Biochemist: The target is an IclR-ED domain-containing protein from Klebsiella pneumoniae: MGSGCPFSVPPGRLWLASLPEAECETVLQRITREQRTPYTVTDIASLMEKIAQVRRQGYATIEQEFEIGMLVLAVPLTDREGTWWGALSLTSHQSRTSLEALCRDHLDLLYSAQAMLVG

The starting nanobody, numbered sequentially along the chain, is: QVQLVESGGGLVQAGGSLRLSCAASGLTFSTAVLGWFRQAPGKEREFVAAINSGGSTNYADSVKGRFTISRDNSKNTQYLQMNSLKPEDTAVYYCAAAARIRGLPGYWALYWGQGTQVTVSS

This is the structural model for those sequences.
């Protein structure tokens, strides 16, 4: 992961979810976990739970953790052999939609949009 | 702020052609992967075509041989040439761009426009 703040953005949570659990926890302990909004999850145990959810569902969401009102949905980019190449994300705002609606309306589209990048 | 604006939609008879255009502001297309999606009434939005920064293209099976995607980076614009149109192509067509997230190789942000209606009459 580059110089970004991986724990509070969906591409970073997808990357963290790709790591073995112990390695993921080690990364979280080493980085500065800035409280960017009142909604930012900074507690390691809580972050590990959210990352476990990302592993189970296969996609990542962020609700207001990076910026108030910001909603982000991201899917991993994998090729037909299962090799992980990164992530494709979509950002919206709570004034236009809800997280539930964003996922319902756009998750399948994001998966199909992977074809723009790895197809 | 990023804004993608489609144009060129309209009503056309089956067998006809249309050319859609999409211009961007707040986003430079030259390093982006560009594409088109469409949404027919009562259906989910589906992938139509994409072109990467190197010019390689990818198409949905339903449009191969009939649609051609292209880009003009000097005008910050992409195009979808749609030939041999069928009533099944009737949909709202959305311009899309995937931009690299600075500092994160392999990580992309997806943007799309408001859409333009294409109606193909039999």
């Amino acid at each position: 992961m580059g110089s970004g703040c991986p724990f509070s953005v969906p591409p970073g949570r997808l990357w963290l979810a790709s790591l073995p659990e112990a390695e993921c926890e080690t990364v979280l302990q080493r980085i500065t976990r800035e409280q960017r909004t009142p909604y930012t999850v900074t507690d390691i145990a809580s972050l590990m739970e959210k990352i476990a959810q990302v592993r189970r569902q296969g996609y990542a969401t962020i609700e207001q953790e990076f910026e108030i009102g910001m909603l982000v949905l991201a899917v991993p980019l994998t090729d037909r052999e299962g090799t992980w190449w990164g992530a494709l994300s979509l950002t919206s705002h709570q004034s236009r939609t809800s997280l539930e609606a964003l996922c319902r309306d756009h998750l399948d589209l994001l998966y199909s949009a992977q074809a723009m990048l790895v197809g | 702020q990023v804004q993608l604006v489609e144009s060129g939609g309209g009503l056309v008879q089956a067998g006809g052609s249309l050319r859609l255009s999409c211009a961007a502001s707040g986003l430079t297309f030259s390093t982006a992967v560009l594409g088109w999606f469409r949404q027919a009434p009562g259906k989910e939005r589906e992938f139509v075509a994409a072109i990467n920064s190197g010019g390689s293209t990818n198409y949905a099976d339903s449009v191969k041989g009939r649609f051609t995607i292209s880009r003009d980076n000097s005008k910050n614009t992409q195009y979808l040439q749609m030939n041999s149109l069928k009533p099944e192509d009737t949909a709202v067509y959305y311009c899309a761009a995937a931009a690299r997230i600075r500092g994160l190789p392999g990580y992309w942000a997806l943007y799309w426009g408001q859409g333009t209606q294409v109606t193909v009459s039999s």

All structures and outcomes here are computed, not measured.

Where does G106N stand against the starting design in predicted binding?

Structural biologist: Ahead, so it becomes the template. In the binder's CDR3, Gly106 offers only a backbone hydrogen bond to target Ala87. Asparagine keeps that, contacts Met1 and Trp85, and hydrogen-bonds to the Trp85 backbone, which probably secures the loop against this strand.

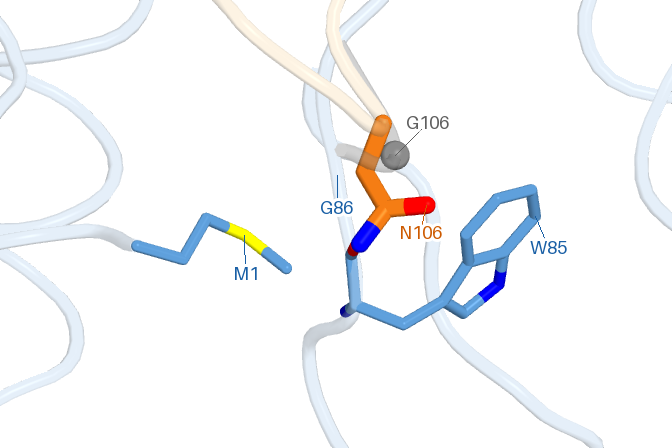
G106N near target Met1, Trp85 and Gly86, with the old side chain gray, the new one orange and target residues blue. The close-ups each come from a single predicted structure, whose polar contacts are dashed; the text counts only contacts that most of the models share.

Biochemist: Is L110F predicted to be beneficial, detrimental or neutral?

Structural biologist: Neutral, so the template stays. This CDR3 leucine bonds backbone to backbone with target Ser89 and rests against Leu88, Leu110 and Ala113. Phenylalanine also reaches target Leu109 and Met116, but the extra hydrophobic contact brings no clear gain.

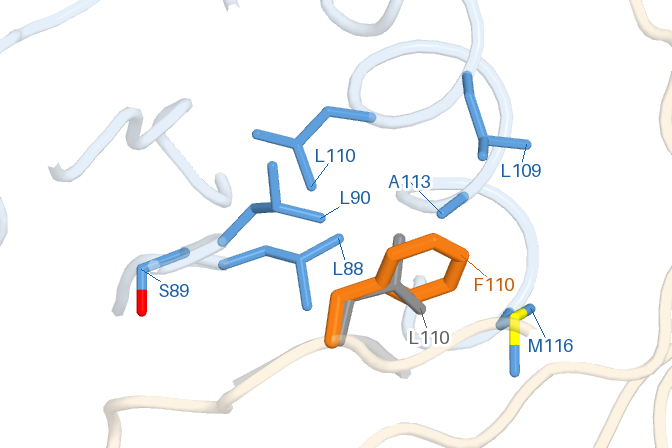
L110F among target Leu88, Leu109, Leu110, Ala113 and Met116.

Biochemist: What's the predicted outcome of N106G with Y107N?

Structural biologist: A large reduction, with no reliable placement of the binder. In the template, CDR3 Tyr107 lies against target Cys5, Pro11, Trp84, Gly86 and Ala87. Since N106G merely restores the starting glycine, losing that broad aromatic ring is the likely main cause.

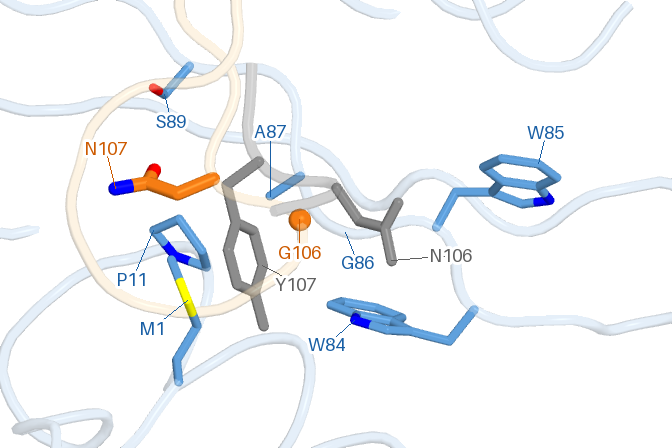
N106G and Y107N near target Met1, Pro11, Trp85 and Ala87.

Biochemist: Where does A109P stand against the template?

Structural biologist: Far behind in the prediction, and its docking is uncertain. Binder Ala109 only grazes target Leu88 and Ser89, but both its CDR3 neighbors make backbone hydrogen bonds to that strand. Proline's rigid ring may distort the pairing.

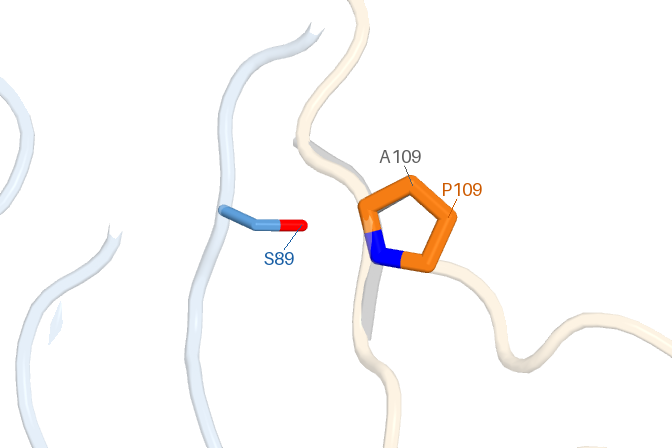
A109P beside target Ser89.

Biochemist: How would you label A96Y?

Structural biologist: Predicted beneficial, and it joins the template. At the base of CDR3, alanine touches target Met116, whereas tyrosine meets Leu109 on the same helix. Binder Arg45 gains a hydrogen bond to target His106 and binder Asn52 reaches Met116, while binder Phe37 loses Ala113 and Met116. The bulkier residue may help by reseating the binder along the helix.

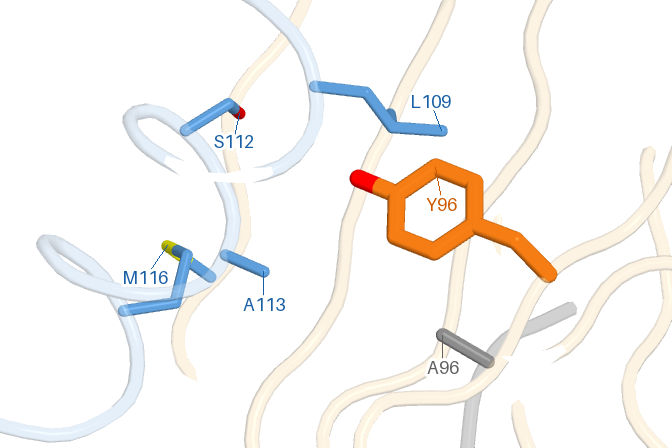
A96Y facing target Leu109, Ser112, Ala113 and Met116.

Biochemist: What comes of N106G with W108Y?

Structural biologist: No meaningful predicted shift, so neither is kept. Glycine gives up target Met1 and Trp85. Tyrosine preserves binder Trp108's contacts with target Leu77, Leu88 and Leu117 and its backbone bonds to Ala87 and Ser89, and it adds Trp85. Another aromatic seems acceptable here, though the two changes could offset each other.

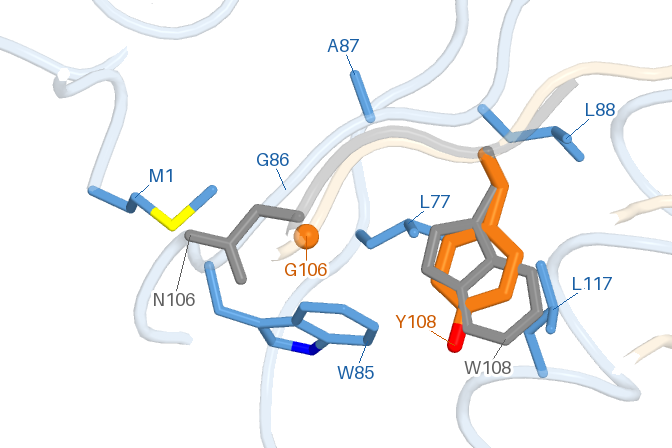
N106G and W108Y near target Leu77, Trp85, Leu88 and Leu117.

Biochemist: How does A109E with L110F compare with the template?

Structural biologist: It is predicted to be ahead, and both carry forward. Where alanine made little contact, glutamate hydrogen-bonds to target Ser89 and Thr91 and lies against Leu90. Phenylalanine keeps the leucine's contacts, now target Leu90, Leu109 and Leu110. L110F alone is neutral on an earlier template, so the gain probably comes from glutamate, whose carboxylate suits those hydroxyl-bearing residues.

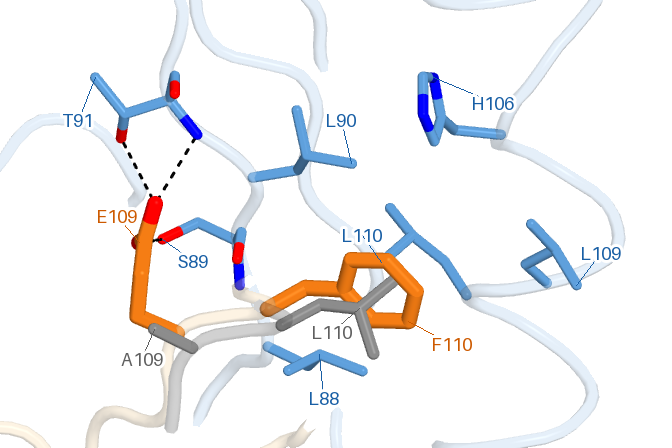
A109E and L110F near target Ser89, Leu90, Thr91, Leu109 and Leu110.

Biochemist: Which label fits N106W with Y107L?

Structural biologist: Detrimental, by prediction. Tryptophan reaches target Met1, Cys5 and Pro11 but lacks asparagine's bond to the Trp85 backbone. Leucine retains only Pro11 and Ala87, losing the tyrosine's contacts with Met1, Cys5 and Val9. Either loss could matter.

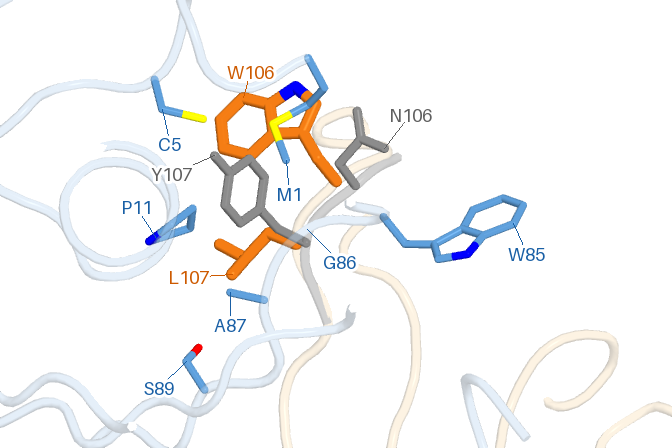
N106W and Y107L near target Met1, Cys5, Pro11 and Trp85.

Biochemist: What's the binding outcome of I51G?

Structural biologist: No real shift is predicted, and the template stands. At this CDR2 position, isoleucine and glycine alike only brush target Met116. Binder Asn52 gains a bond to the Met116 backbone while binder Ala50 loses touch with that residue.

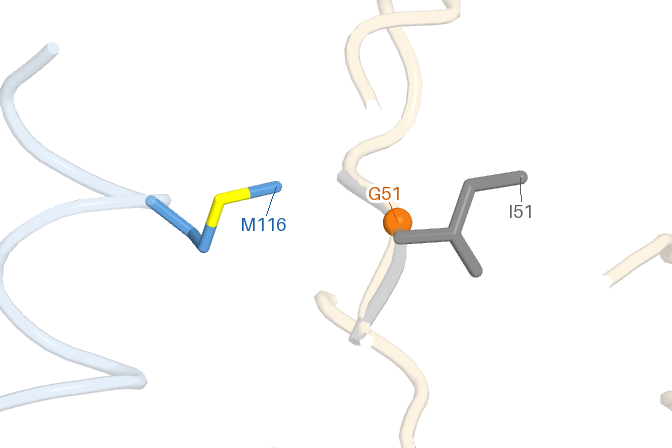
I51G near target Met116.

Biochemist: Where does Y107D land?

Structural biologist: Behind the template in predicted binding. Tyrosine spans target Met1, Cys5, Val9, Pro11 and Ala87, while aspartate just skims the last two. Binder Asn106 and Glu109 also lose hydrogen bonds, to target Trp85 and Ser89 respectively. A short, charged side chain seems ill suited to this nonpolar patch.

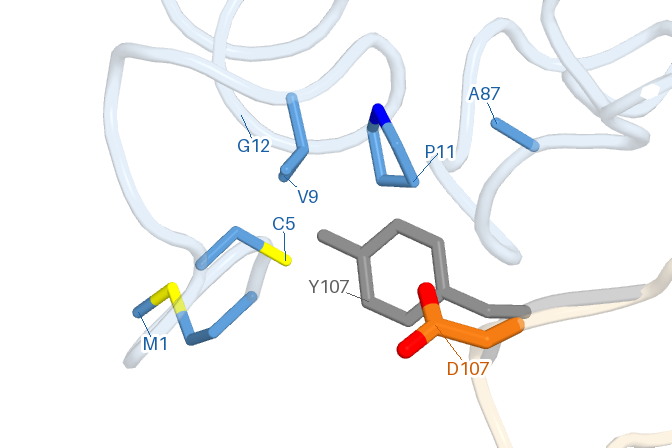
Y107D near target Met1, Cys5, Val9, Pro11 and Ala87.

Biochemist: Is A98N beneficial, detrimental or neutral?

Structural biologist: Strongly detrimental in the prediction. CDR3 Ala98 touches target Leu88, and asparagine adds Leu117. Its amide finds no hydrogen-bond partner on the target, and its extra bulk may fit poorly between the leucines.

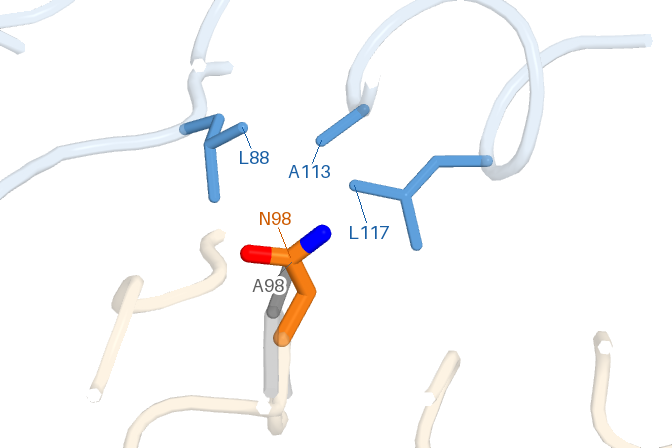
A98N near target Leu88, Ala113 and Leu117.

Biochemist: And what comes of A98L?

Structural biologist: A large predicted reduction. Leucine extends from target Leu88 to Ala113 and Leu117, but binder Trp108 loses target Leu77, Tyr107 loses Val9, and Arg45 loses Asp105. With polar and nonpolar replacements both faring poorly, size is the likelier problem.

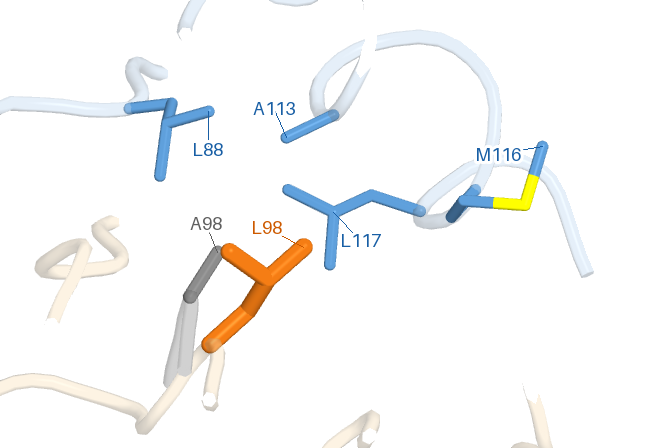
A98L near target Leu88, Ala113, Met116 and Leu117.

Biochemist: Where does E109T with F110Y stand?

Structural biologist: Far behind the template, as modelled. The shorter threonine loses glutamate's hydrogen bonds to target Ser89 and Thr91. Tyrosine keeps the phenylalanine's contacts and adds a hydrogen bond to target His106. I suspect the lost glutamate bonds, but this mutant cannot separate the two changes.

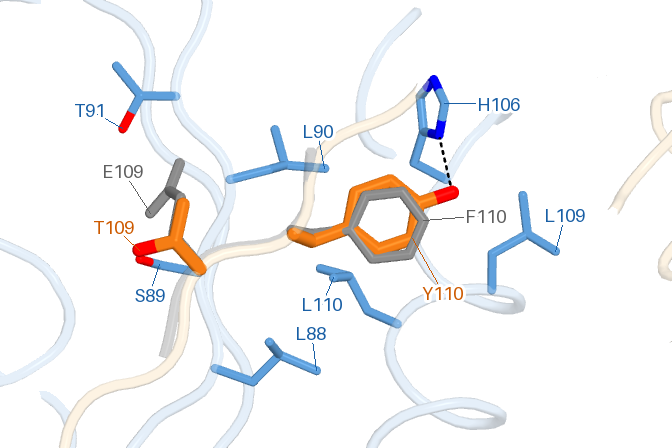
E109T and F110Y near target Ser89, Thr91, His106 and Leu110.

Biochemist: What label does V33F with F110L get?

Structural biologist: Strongly detrimental to predicted binding. In CDR1, Val33 touches target Met116 and Leu117, whereas phenylalanine keeps only Leu117, and binder Asn52 loses Met116 too. Leucine at binder position 110 gives up target Leu90. It matches phenylalanine on an earlier template, so crowding at position 33 is plausible, though not isolated.

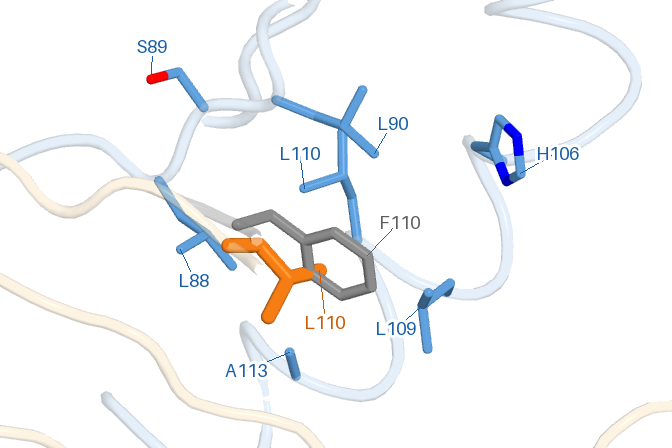
F110L near target Leu90, Leu109 and Leu110.

Biochemist: What's the outcome of F110H?

Structural biologist: A large predicted reduction, with no trustworthy binding geometry. Phenylalanine nestles among target Leu90, Leu109 and Leu110, and histidine's more polar ring is presumably a poor partner for them.

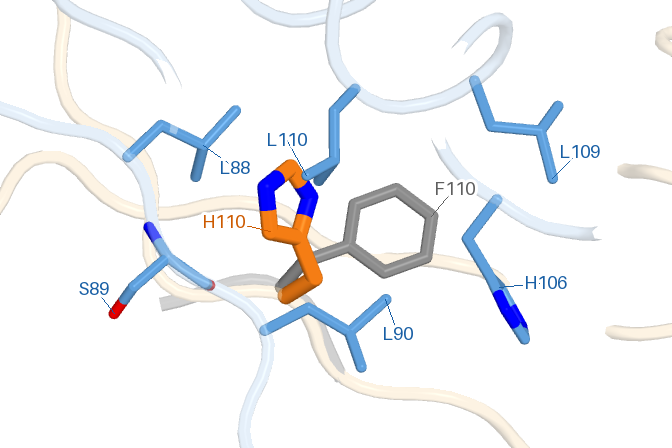
F110H laid onto the template's pose, near target Leu90, Leu109 and Leu110.

Biochemist: How does F110V compare with the template?

Structural biologist: It is predicted to fall behind. Valine keeps the backbone bond to target Ser89 and all three leucine contacts, and adds Leu88, so the contacts alone don't explain this. A small, branched side chain may fill the space less well.

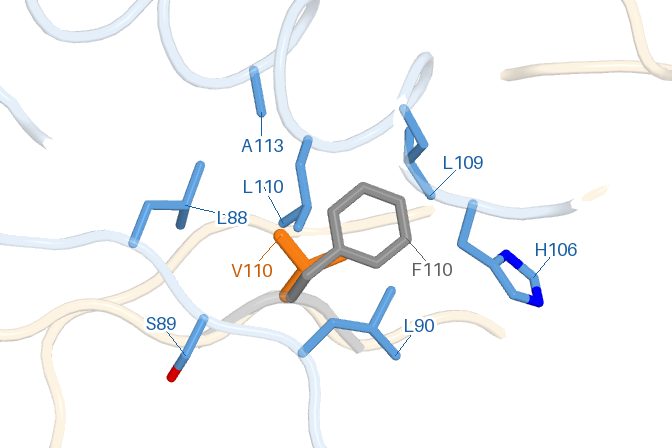
F110V among target Leu88, Leu90, Leu109 and Leu110.

Biochemist: How would you label N106H with F110P?

Structural biologist: Strongly detrimental, and the prediction cannot place the binder with confidence. Histidine replaces the asparagine that bonds to target Trp85. Proline removes the aromatic ring and the backbone NH available for pairing with target Ser89. Either change could contribute.

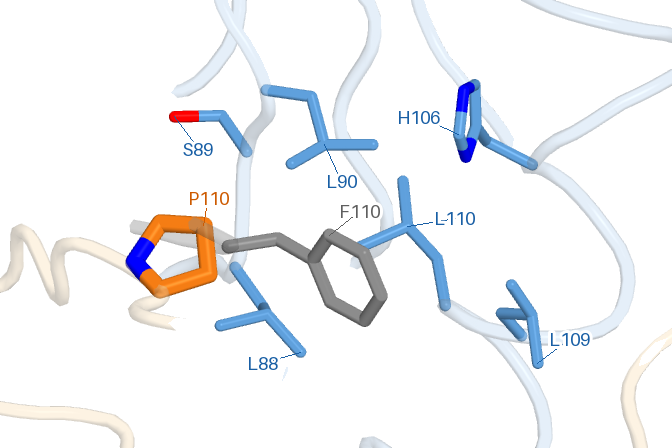
F110P near target Ser89, Leu90, Leu109 and Leu110.

Biochemist: Which design is best overall?

Structural biologist: The one carrying A96Y, G106N, A109E and L110F, which has a confidently modelled interface and is predicted to bind far better than the start: QVQLVESGGGLVQAGGSLRLSCAASGLTFSTAVLGWFRQAPGKEREFVAAINSGGSTNYADSVKGRFTISRDNSKNTQYLQMNSLKPEDTAVYYCYAAARIRGLPNYWEFYWGQGTQVTVSS

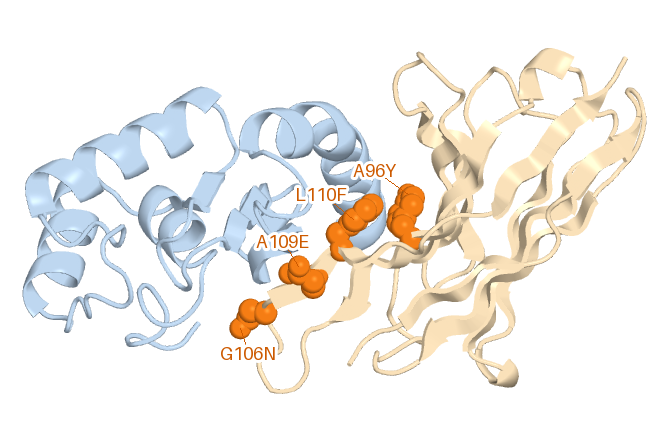
The whole final complex, with the target pale blue, the binder pale orange and side chains that differ from the start as orange spheres.

Biochemist: What does this target want from a binder?

Structural biologist: The predictions favor a CDR3 that pairs with the target's strand, through backbone bonds from binder positions 106, 108 and 110 to Ala87 and Ser89. Along that stretch, they favor Asn106 for the target's Trp85 backbone, Tyr107 for the nonpolar patch around Pro11, an aromatic at 108 for Leu77, Leu88 and Leu117, and Glu109 for Ser89 and Thr91. Binder position 110 suits a sizeable hydrophobic residue, such as phenylalanine, among the target's leucines.

Facing the helix, the predictions favor a small Ala98 and probably Val33. Tyr96 is favored too, although its contact with target Leu109 is absent from the final model. They argue against proline in the paired stretch, short polar residues at 107, extra bulk at 98, and histidine or valine at 110.